The starting design is a 121-residue nanobody, modelled against a largely helical face of the YdhG-like domain-containing protein from Amylibacter.

Target sequence: MKYPFSDPQIEQIFADFPSDSRLHLIELRQLIFSTGATLSHVSKIDECLRWGQPSYVSPIGTALRLGVPKSGGFGIFAHCQSNVISNFAQTFGTDFRFDGNRGVLFETREDIQPDKLCLLIKHALTYKLNRN

Starting nanobody: QVQLVESGGGLVQAGGSLRLSCAASGFTGSATYMHWYRQAPGKEREWVAAIISGSGTTHYADSVKGRFTISRDNAKNTVYLQMNSLKPEDTAVYYCNVFGVTSRGLLFEYWGQGTQVTVSA

Predicted starting complex, target first:
């Protein structure tokens, strides 16, 4: 695994995801780290738990969270007071499914669309710099 | 239309220098992040250097620190990569990249076509 877990508690949370979603949530985790690696000023992504969900934030960004929505499947979430989800929806709204301004929802691996989703991730990881 | 056009690549002997340019046209707003990336044959594209348009802050990959310098001419909407003390392992196609969010909230990212840099031993 290119981005191994450093926190056993978070590794266990991923292991405890439903089998239908677990590998896809791991793929989203890998996409967050690999996207951050392309950004020079995102030297560190902190992985922690927030309200039981894996959370990812850089020093210059806003947090992304991974989890299983109540409707099932899997999702990537951001704080509703940020513009991360709303700007992504304005840019790619017909290509993805949304939970309001809180998240992007997926059912299958093909729904991820990494080339487009990486823009959401870049925006979140650099959020404080894009507010200029 | 938005275009990024790289130039200045070529063949150079080890220890030599090249200056790459990335000219941006068709923008109605300002770019926020300007990057140089490179891709060697059979390898994944890797980040090389970045400049933040507002602050002018620069960042470099460890493999090029002290040898490469990124700069910007705001009047010409052009980003430069001065590459000194070139090594054969610097051989790659070099790409210019911009990423940002418009004032209307649209995400954008643009890539240039790339320019070949070949460093002979």
């Amino acid at each position: 695994m290119k981005y191994p877990f450093s926190d056993p508690q978070i590794e266990q949370i991923f292991a405890d995801f439903p089998s239908d979603s677990r590998l896809h949530l791991i793929e989203l985790r890998q996409l967050i780290f690999s996207t951050g690696a392309t950004l020079s000023h995102v030297s560190k992504i902190d992985e922690c738990l927030r309200w039981g969900q894996p959370s990812y934030v850089s020093p210059i960004g806003t947090a992304l969270r991974l989890g299983v929505p109540k409707s099932g499947g899997f999702g990537i979430f951001a704080h509703c007071q940020s513009n991360v989800i709303s700007n992504f929806a304005q840019t790619f709204g017909t290509d993805f499914r949304f939970d309001g301004n809180r998240g992007v929802l997926f059912e299958t691996r093909e729904d991820i669309q990494p080339d487009k989703l990486c823009l959401l991730i870049k925006h979140a990881l650099t959020y404080k710099l894009n507010r200029n | 239309q938005v275009q990024l056009v790289e130039s200045g690549g070529g063949l150079v002997q080890a220890g030599g220098s090249l200056r790459l340019s990335c000219a941006a046209s068709g923008f109605t707003g300002s770019a926020t992040y300007m990057h140089w990336y490179r891709q060697a044959p059979g390898k994944e594209r890797e980040w090389v250097a970045a400049i933040i348009s507002g602050s002018g802050t620069t960042h470099y990959a460890d493999s090029v620190k002290g040898r490469f310098t990124i700069s910007r001419d705001n009047a010409k909407n052009t980003v430069y990569l001065q590459m000194n003390s070139l090594k054969p392992e610097d051989t790659a196609v070099y790409y210019c990249n911009v990423f940002g969010v418009t004032s209307r909230g649209l995400l954008f990212e643009y890539w240039g076509q790339g320019t070949q840099v070949t460093v002979s031993a």

Every structure here, and every effect on binding, is a computational prediction rather than a measurement. Residues are numbered sequentially along each chain, not by an antibody scheme.

CDR3 covers a mostly nonpolar helical patch. Its Phe99 lies against target Leu119, Lys122 and His123, its Leu107 meets target Phe88, Leu119 and His123, and its Glu109 forms a salt bridge with target Lys122. Nearby, binder Tyr33 rests on target Thr126 and Leu129, while binder Tyr37, Trp47 and His59 face the target segment from Thr38 to His41.

The first variant, Gly105Tyr+Glu109Tyr, is predicted to destabilize the complex severely. Binder Glu109 had touched target Leu119 and paired with Lys122, a charge pairing that tyrosine cannot supply. Binder Gly105 had only grazed target Asn87, Gln90 and Thr91. The variant cannot be placed reliably, and either the lost charge or the added bulk could be responsible.

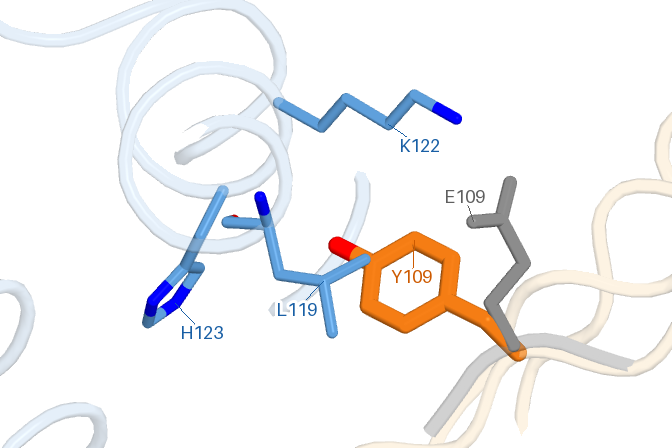
Glu109Tyr is laid onto the earlier pose beside target Leu119, Lys122 and His123, with the old side chain gray, the new one orange and target residues blue. These views use one predicted model apiece and draw its polar contacts as dashes; a bond that most other predictions lack is treated as absent in the text.

With Thr102Asp, predicted affinity increases over the starting design. Neither threonine nor aspartate at this CDR3 position keeps a steady contact with the target. Elsewhere, however, binder Thr32 now meets target Leu129 and Asn130, and the backbone of binder Gly105 hydrogen-bonds to target Asn87. The benefit seems indirect, perhaps arising from a shift in loop conformation. This variant becomes the running best.

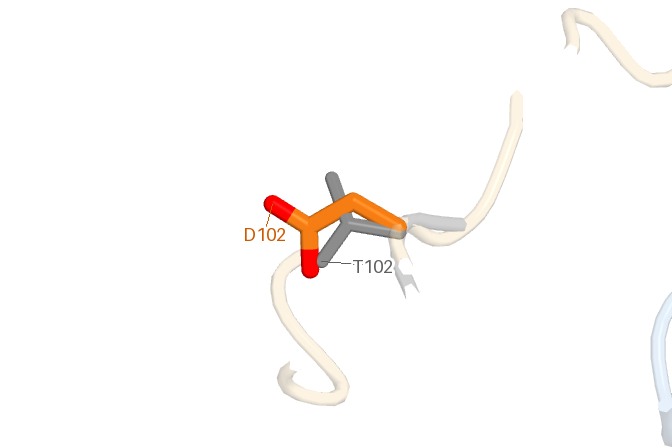
Thr102Asp is shown with no target residue near enough to be drawn.

Thr32Ile+His59Phe is predicted to be helpful. In CDR1, Thr32 had touched target Leu129 and hydrogen-bonded to Asn130, whereas isoleucine simply rests against Asn130. In CDR2, phenylalanine stays against target His41 but gives up histidine's hydrogen bond to it and the contact with target Ser40, which now bonds to binder His35. Nonpolar surface may serve these positions better than polar groups that must shed water, although neither edit can be credited alone. Both are carried forward with Thr102Asp.

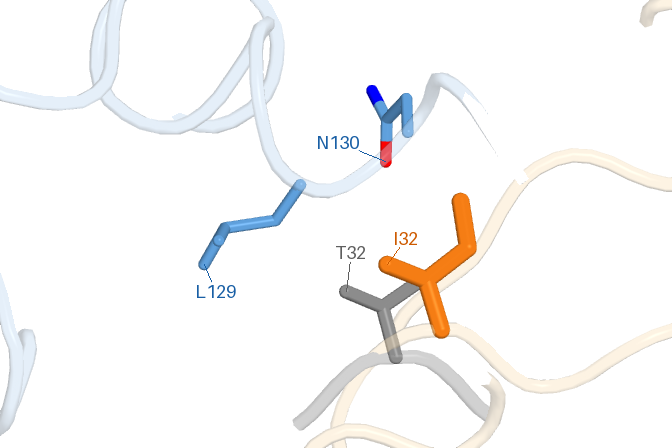
Thr32Ile appears beside target Leu129 and Asn130.

Arg104Asn+Gly105Leu brings a large decrease in predicted affinity. Binder Arg104 had only brushed target Gln90, while the Gly105 backbone was bonded to target Asn87. No dependable pose emerges for the variant. Glycine may allow a turn or a close approach that leucine hinders, but the accompanying edit leaves this uncertain.

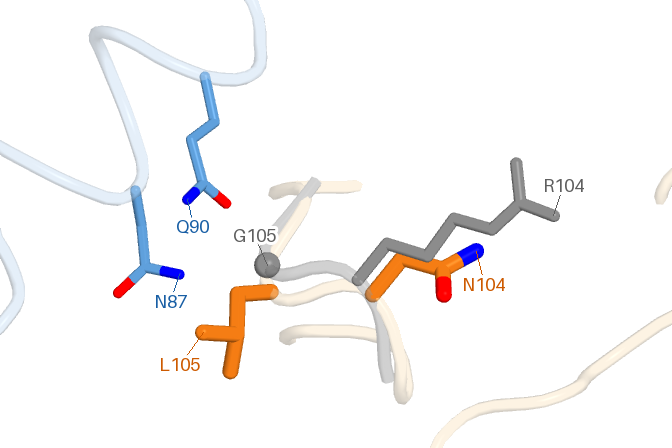
Arg104Asn+Gly105Leu is drawn with target Asn87 and Gln90.

Asp102Ser+Arg104Ser is predicted to be harmless, with no clear gain. Binder position 102 still lacks a steady partner, and Ser104 makes a backbone hydrogen bond to target Gln90, which arginine had scarcely reached. Neither charged side chain therefore appears essential in this setting. The running best retains Asp102 and Arg104.

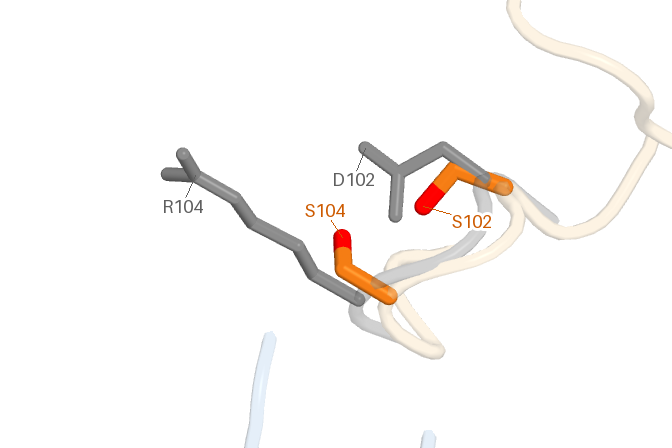
Asp102Ser+Arg104Ser is shown with no target residue within drawing distance.

For Phe99Ile+Gly105His, the prediction is a much less stable complex. The ring of binder Phe99 had spanned target Leu119, Lys122 and His123, a surface that the smaller, branched isoleucine may cover poorly. Histidine also adds a side chain where the binder backbone approaches target Asn87. Without a trustworthy placement, both explanations remain inferences.

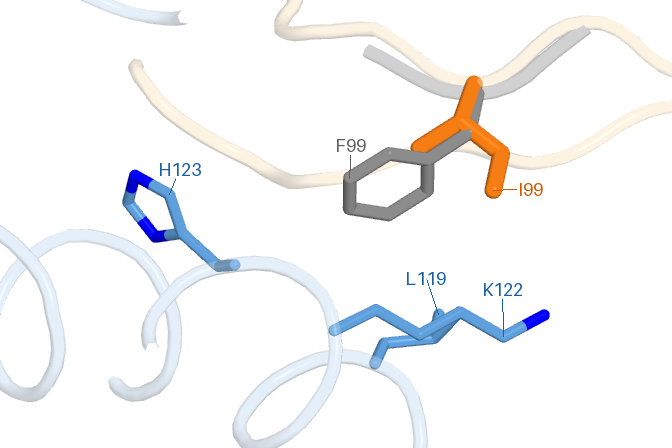
Phe99Ile is superimposed on the earlier pose, facing target Leu119, Lys122 and His123.

Leu106Arg+Leu107Tyr is predicted to be very harmful. Binder Arg106 keeps leucine's contact with target Gln90 and adds Thr91. Binder Tyr107 preserves the contacts of Leu107, reaches target Asn87 and Leu120, and hydrogen-bonds to target His123 and the Val84 backbone. These local gains do not explain the result, but there are losses elsewhere: binder Tyr33, His35 and Val101 give up interactions with target Thr126, Ser40 and His123, respectively. The larger ring may fit only by displacing the rest of the nanobody.

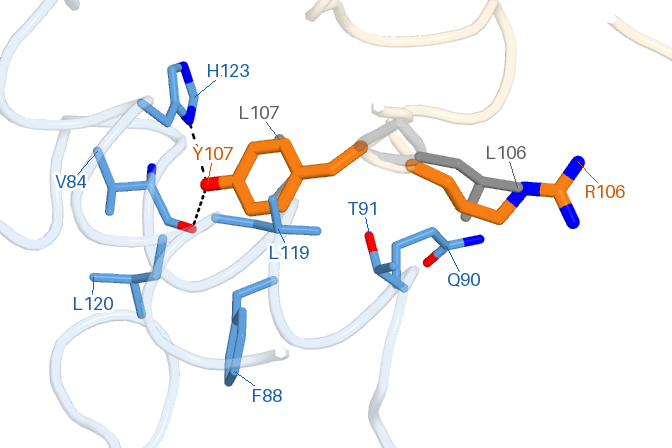
Leu106Arg+Leu107Tyr is shown among target Val84, Phe88, Gln90, Thr91, Leu119, Leu120 and His123.

With Ile52Leu+Phe59Tyr, predicted affinity decreases. Both CDR2 positions keep their partners, with residue 52 against target Leu129 and residue 59 against target His41. The contacts thus offer no explanation, although altered branching or the added hydroxyl could subtly worsen the fit.

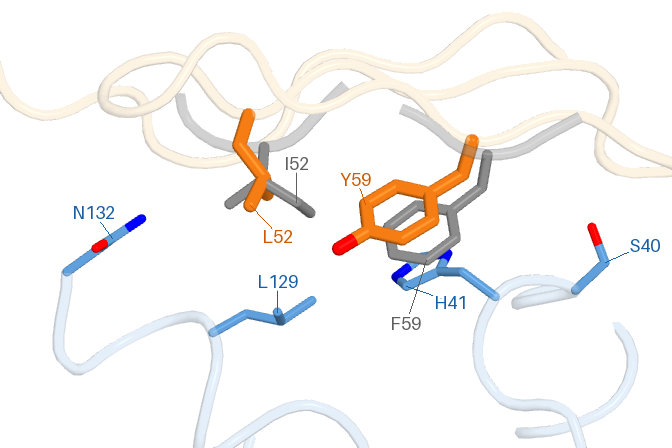
Ile52Leu+Phe59Tyr appears with target Ser40, His41, Leu129 and Asn132.

Ile32Pro+Gly105Glu is predicted to destabilize the complex. Proline loses the contact that binder Ile32 made with target Asn130, whereas Glu105 retains the backbone bond to target Asn87, so that bond does not strictly require glycine. Binder Phe99 exchanges target Leu119 and His123 for Leu39, and binder His35 loses its bond to target Ser40. Either edit might reshape its loop enough to draw Phe99 away from its usual seat.

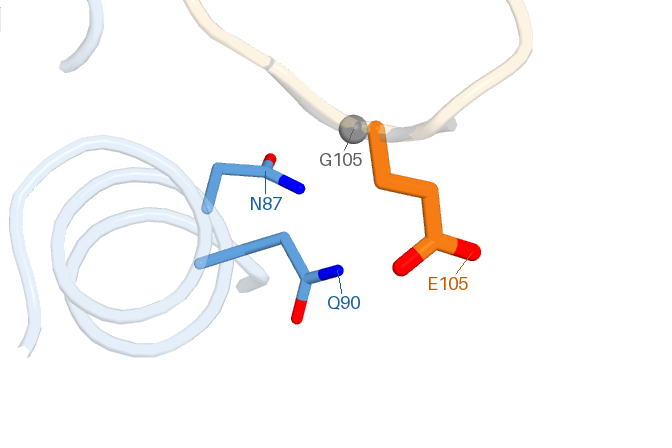
Gly105Glu is drawn next to target Asn87 and Gln90.

Tyr33Asn+Leu107Glu causes predicted affinity to decrease sharply. Binder Tyr33 had lain against target His41, Thr126 and Leu129, and binder Leu107 against target Phe88, Leu119 and His123. The variant has no reliable bound arrangement. Asparagine offers much less surface than an aromatic ring, and burying a carboxylate among nonpolar residues is costly, so both edits plausibly contribute.

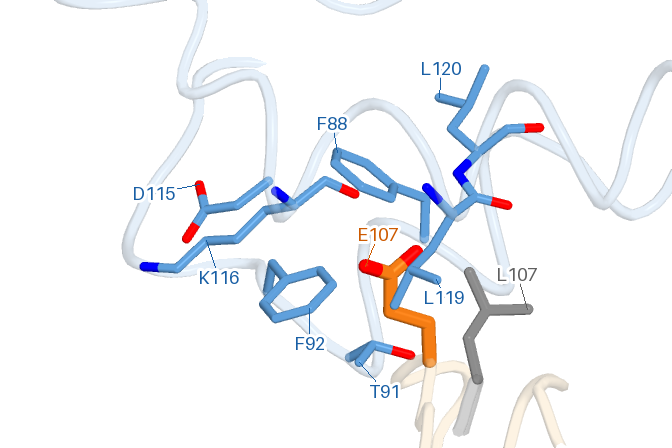
Leu107Glu is laid onto the earlier pose, with target residues including Phe88, Thr91, Leu119 and Leu120.

His35Asp+Leu107Asp is predicted to do substantial harm. The histidine in CDR1 had hydrogen-bonded to target Ser40, which the shorter aspartate may not reach. At binder position 107, an acid again replaces a leucine suited to the hydrophobic patch. The variant's placement is too uncertain to reveal new contacts, and the effects cannot be separated.

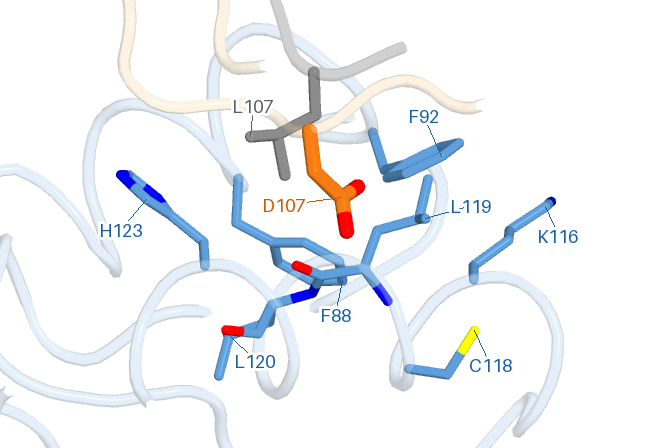
Leu107Asp is overlaid on the earlier pose near target Phe88, Phe92, Leu119, Leu120 and His123.

Phe99Thr, on its own, is predicted to destabilize the complex greatly. A small polar side chain replaces the ring that covered target Leu119, Lys122 and His123, and the nanobody no longer settles into a convincing pose. Here the loss belongs to one position. It suggests that broad nonpolar coverage of this helix matters, consistent with the earlier variant containing Ile99.

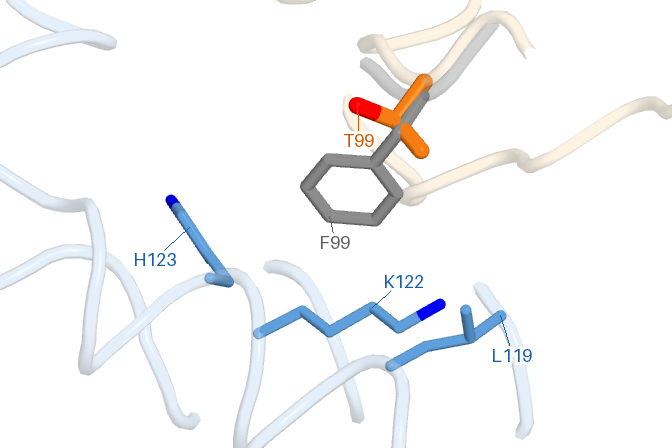
Phe99Thr is set on the earlier pose against target Leu119, Lys122 and His123.

For Phe59Tyr+Leu107Pro, predicted affinity decreases steeply. Besides filling the hydrophobic patch, binder Leu107 had made a backbone hydrogen bond to target Thr91. Proline constrains the backbone and lacks an amide hydrogen, so it could disturb both roles. Tyrosine at binder position 59, where phenylalanine met target His41, may add to the cost, but no secure pose is available to tell.

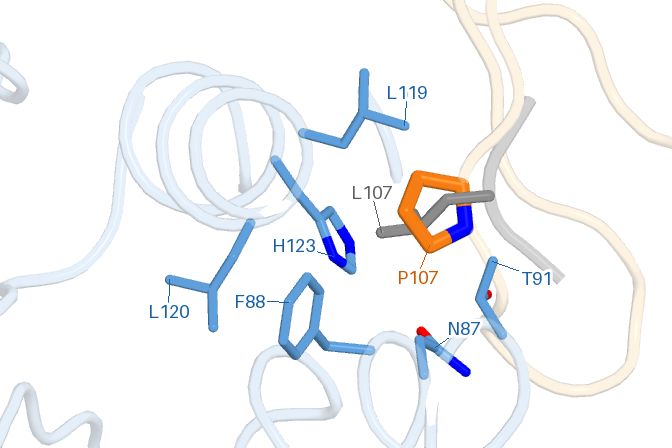
Leu107Pro is placed on the earlier pose among target Asn87, Phe88, Thr91, Leu119, Leu120 and His123.

Val101Phe is predicted to be strongly harmful. This CDR3 valine had touched target His123, and with phenylalanine the binding geometry becomes uncertain. Since both residues are hydrophobic, size or shape is the likely cause: the ring may crowd the target helix or the binder's own loop.

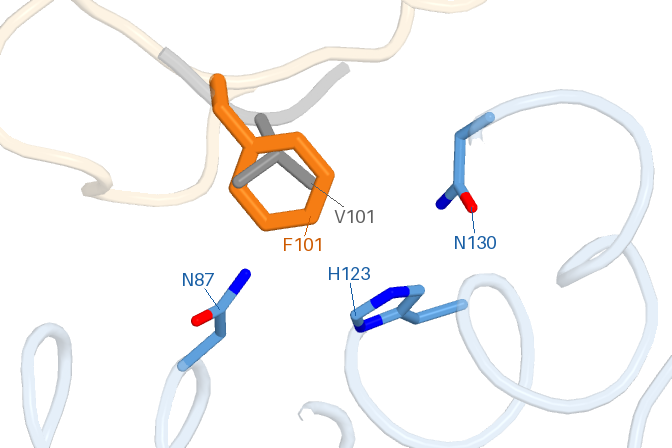
Val101Phe is shown with target Asn87, His123 and Asn130.

Tyr33Phe+Leu106Arg is predicted to stabilize the complex. Without the hydroxyl, the binder's ring at position 33 keeps target Thr126 and trades His41 and Leu129 for Leu39. Binder Arg106 extends across target Gln90 and Thr91, polar neighbours that may suit it better than leucine, while binder Val101 loses its contact with target His123. Neither edit is isolated, but the presence of Arg106 here suggests that Tyr107 was the liability in their earlier pairing. Both edits enter the running best.

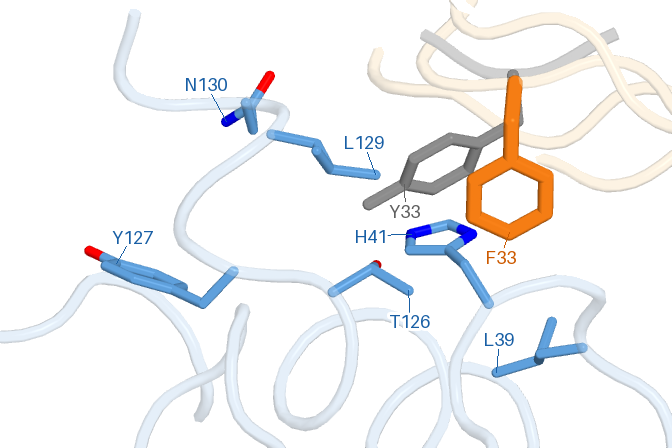
Tyr33Phe appears among target Leu39, His41, Thr126, Tyr127, Leu129 and Asn130.

The best design overall is Thr32Ile+Tyr33Phe+His59Phe+Thr102Asp+Leu106Arg. It is predicted to form a far more stable complex than the starting nanobody, and its interface is modelled with confidence.

Final sequence: QVQLVESGGGLVQAGGSLRLSCAASGFTGSAIFMHWYRQAPGKEREWVAAIISGSGTTFYADSVKGRFTISRDNAKNTVYLQMNSLKPEDTAVYYCNVFGVDSRGRLFEYWGQGTQVTVSA

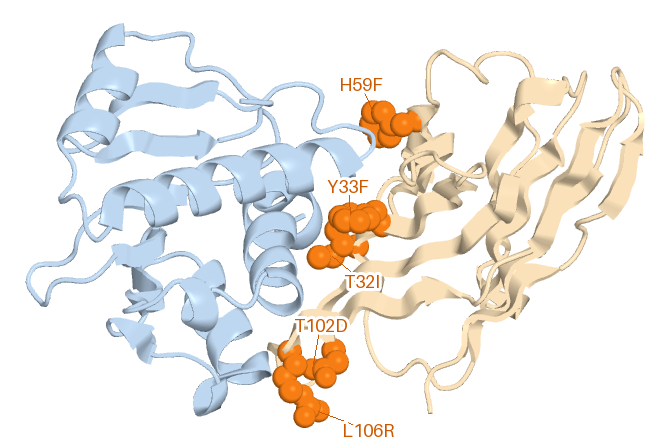
The whole final complex is shown with the target pale blue, the binder pale orange and the side chains that differ from the start as orange spheres.

Against this target, the predictions favor a closely fitted hydrophobic centre in CDR3: an aromatic Phe99 over target Leu119, Lys122 and His123, and an aliphatic Leu107 beside target Phe88 and Leu119. Polar interactions surround it, with binder Glu109 paired to target Lys122, the binder backbone at 105 and 107 bonded to target Asn87 and Thr91, and binder Arg106 lying along target Gln90 and Thr91. Outside CDR3, the favored binder has nonpolar Ile32, Phe33 and Phe59, and keeps hydrogen bonds from His35 and Tyr37 to target Ser40 and Thr38. Its framework Trp47 also covers target Leu39 and Ser40, and its Glu44 pairs with target Lys2. Aspartate is preferred to threonine at binder position 102, although serines at 102 and 104 together are tolerated.

The predictions argue most directly against a small polar residue at binder position 99 and a bulky ring at 101. On the weaker evidence of paired edits, they also discourage replacing Gly105 or Glu109, or introducing tyrosine at 59 or an acid, proline or tyrosine at 107. Added contacts appear worthwhile only when the rest of the interface stays seated.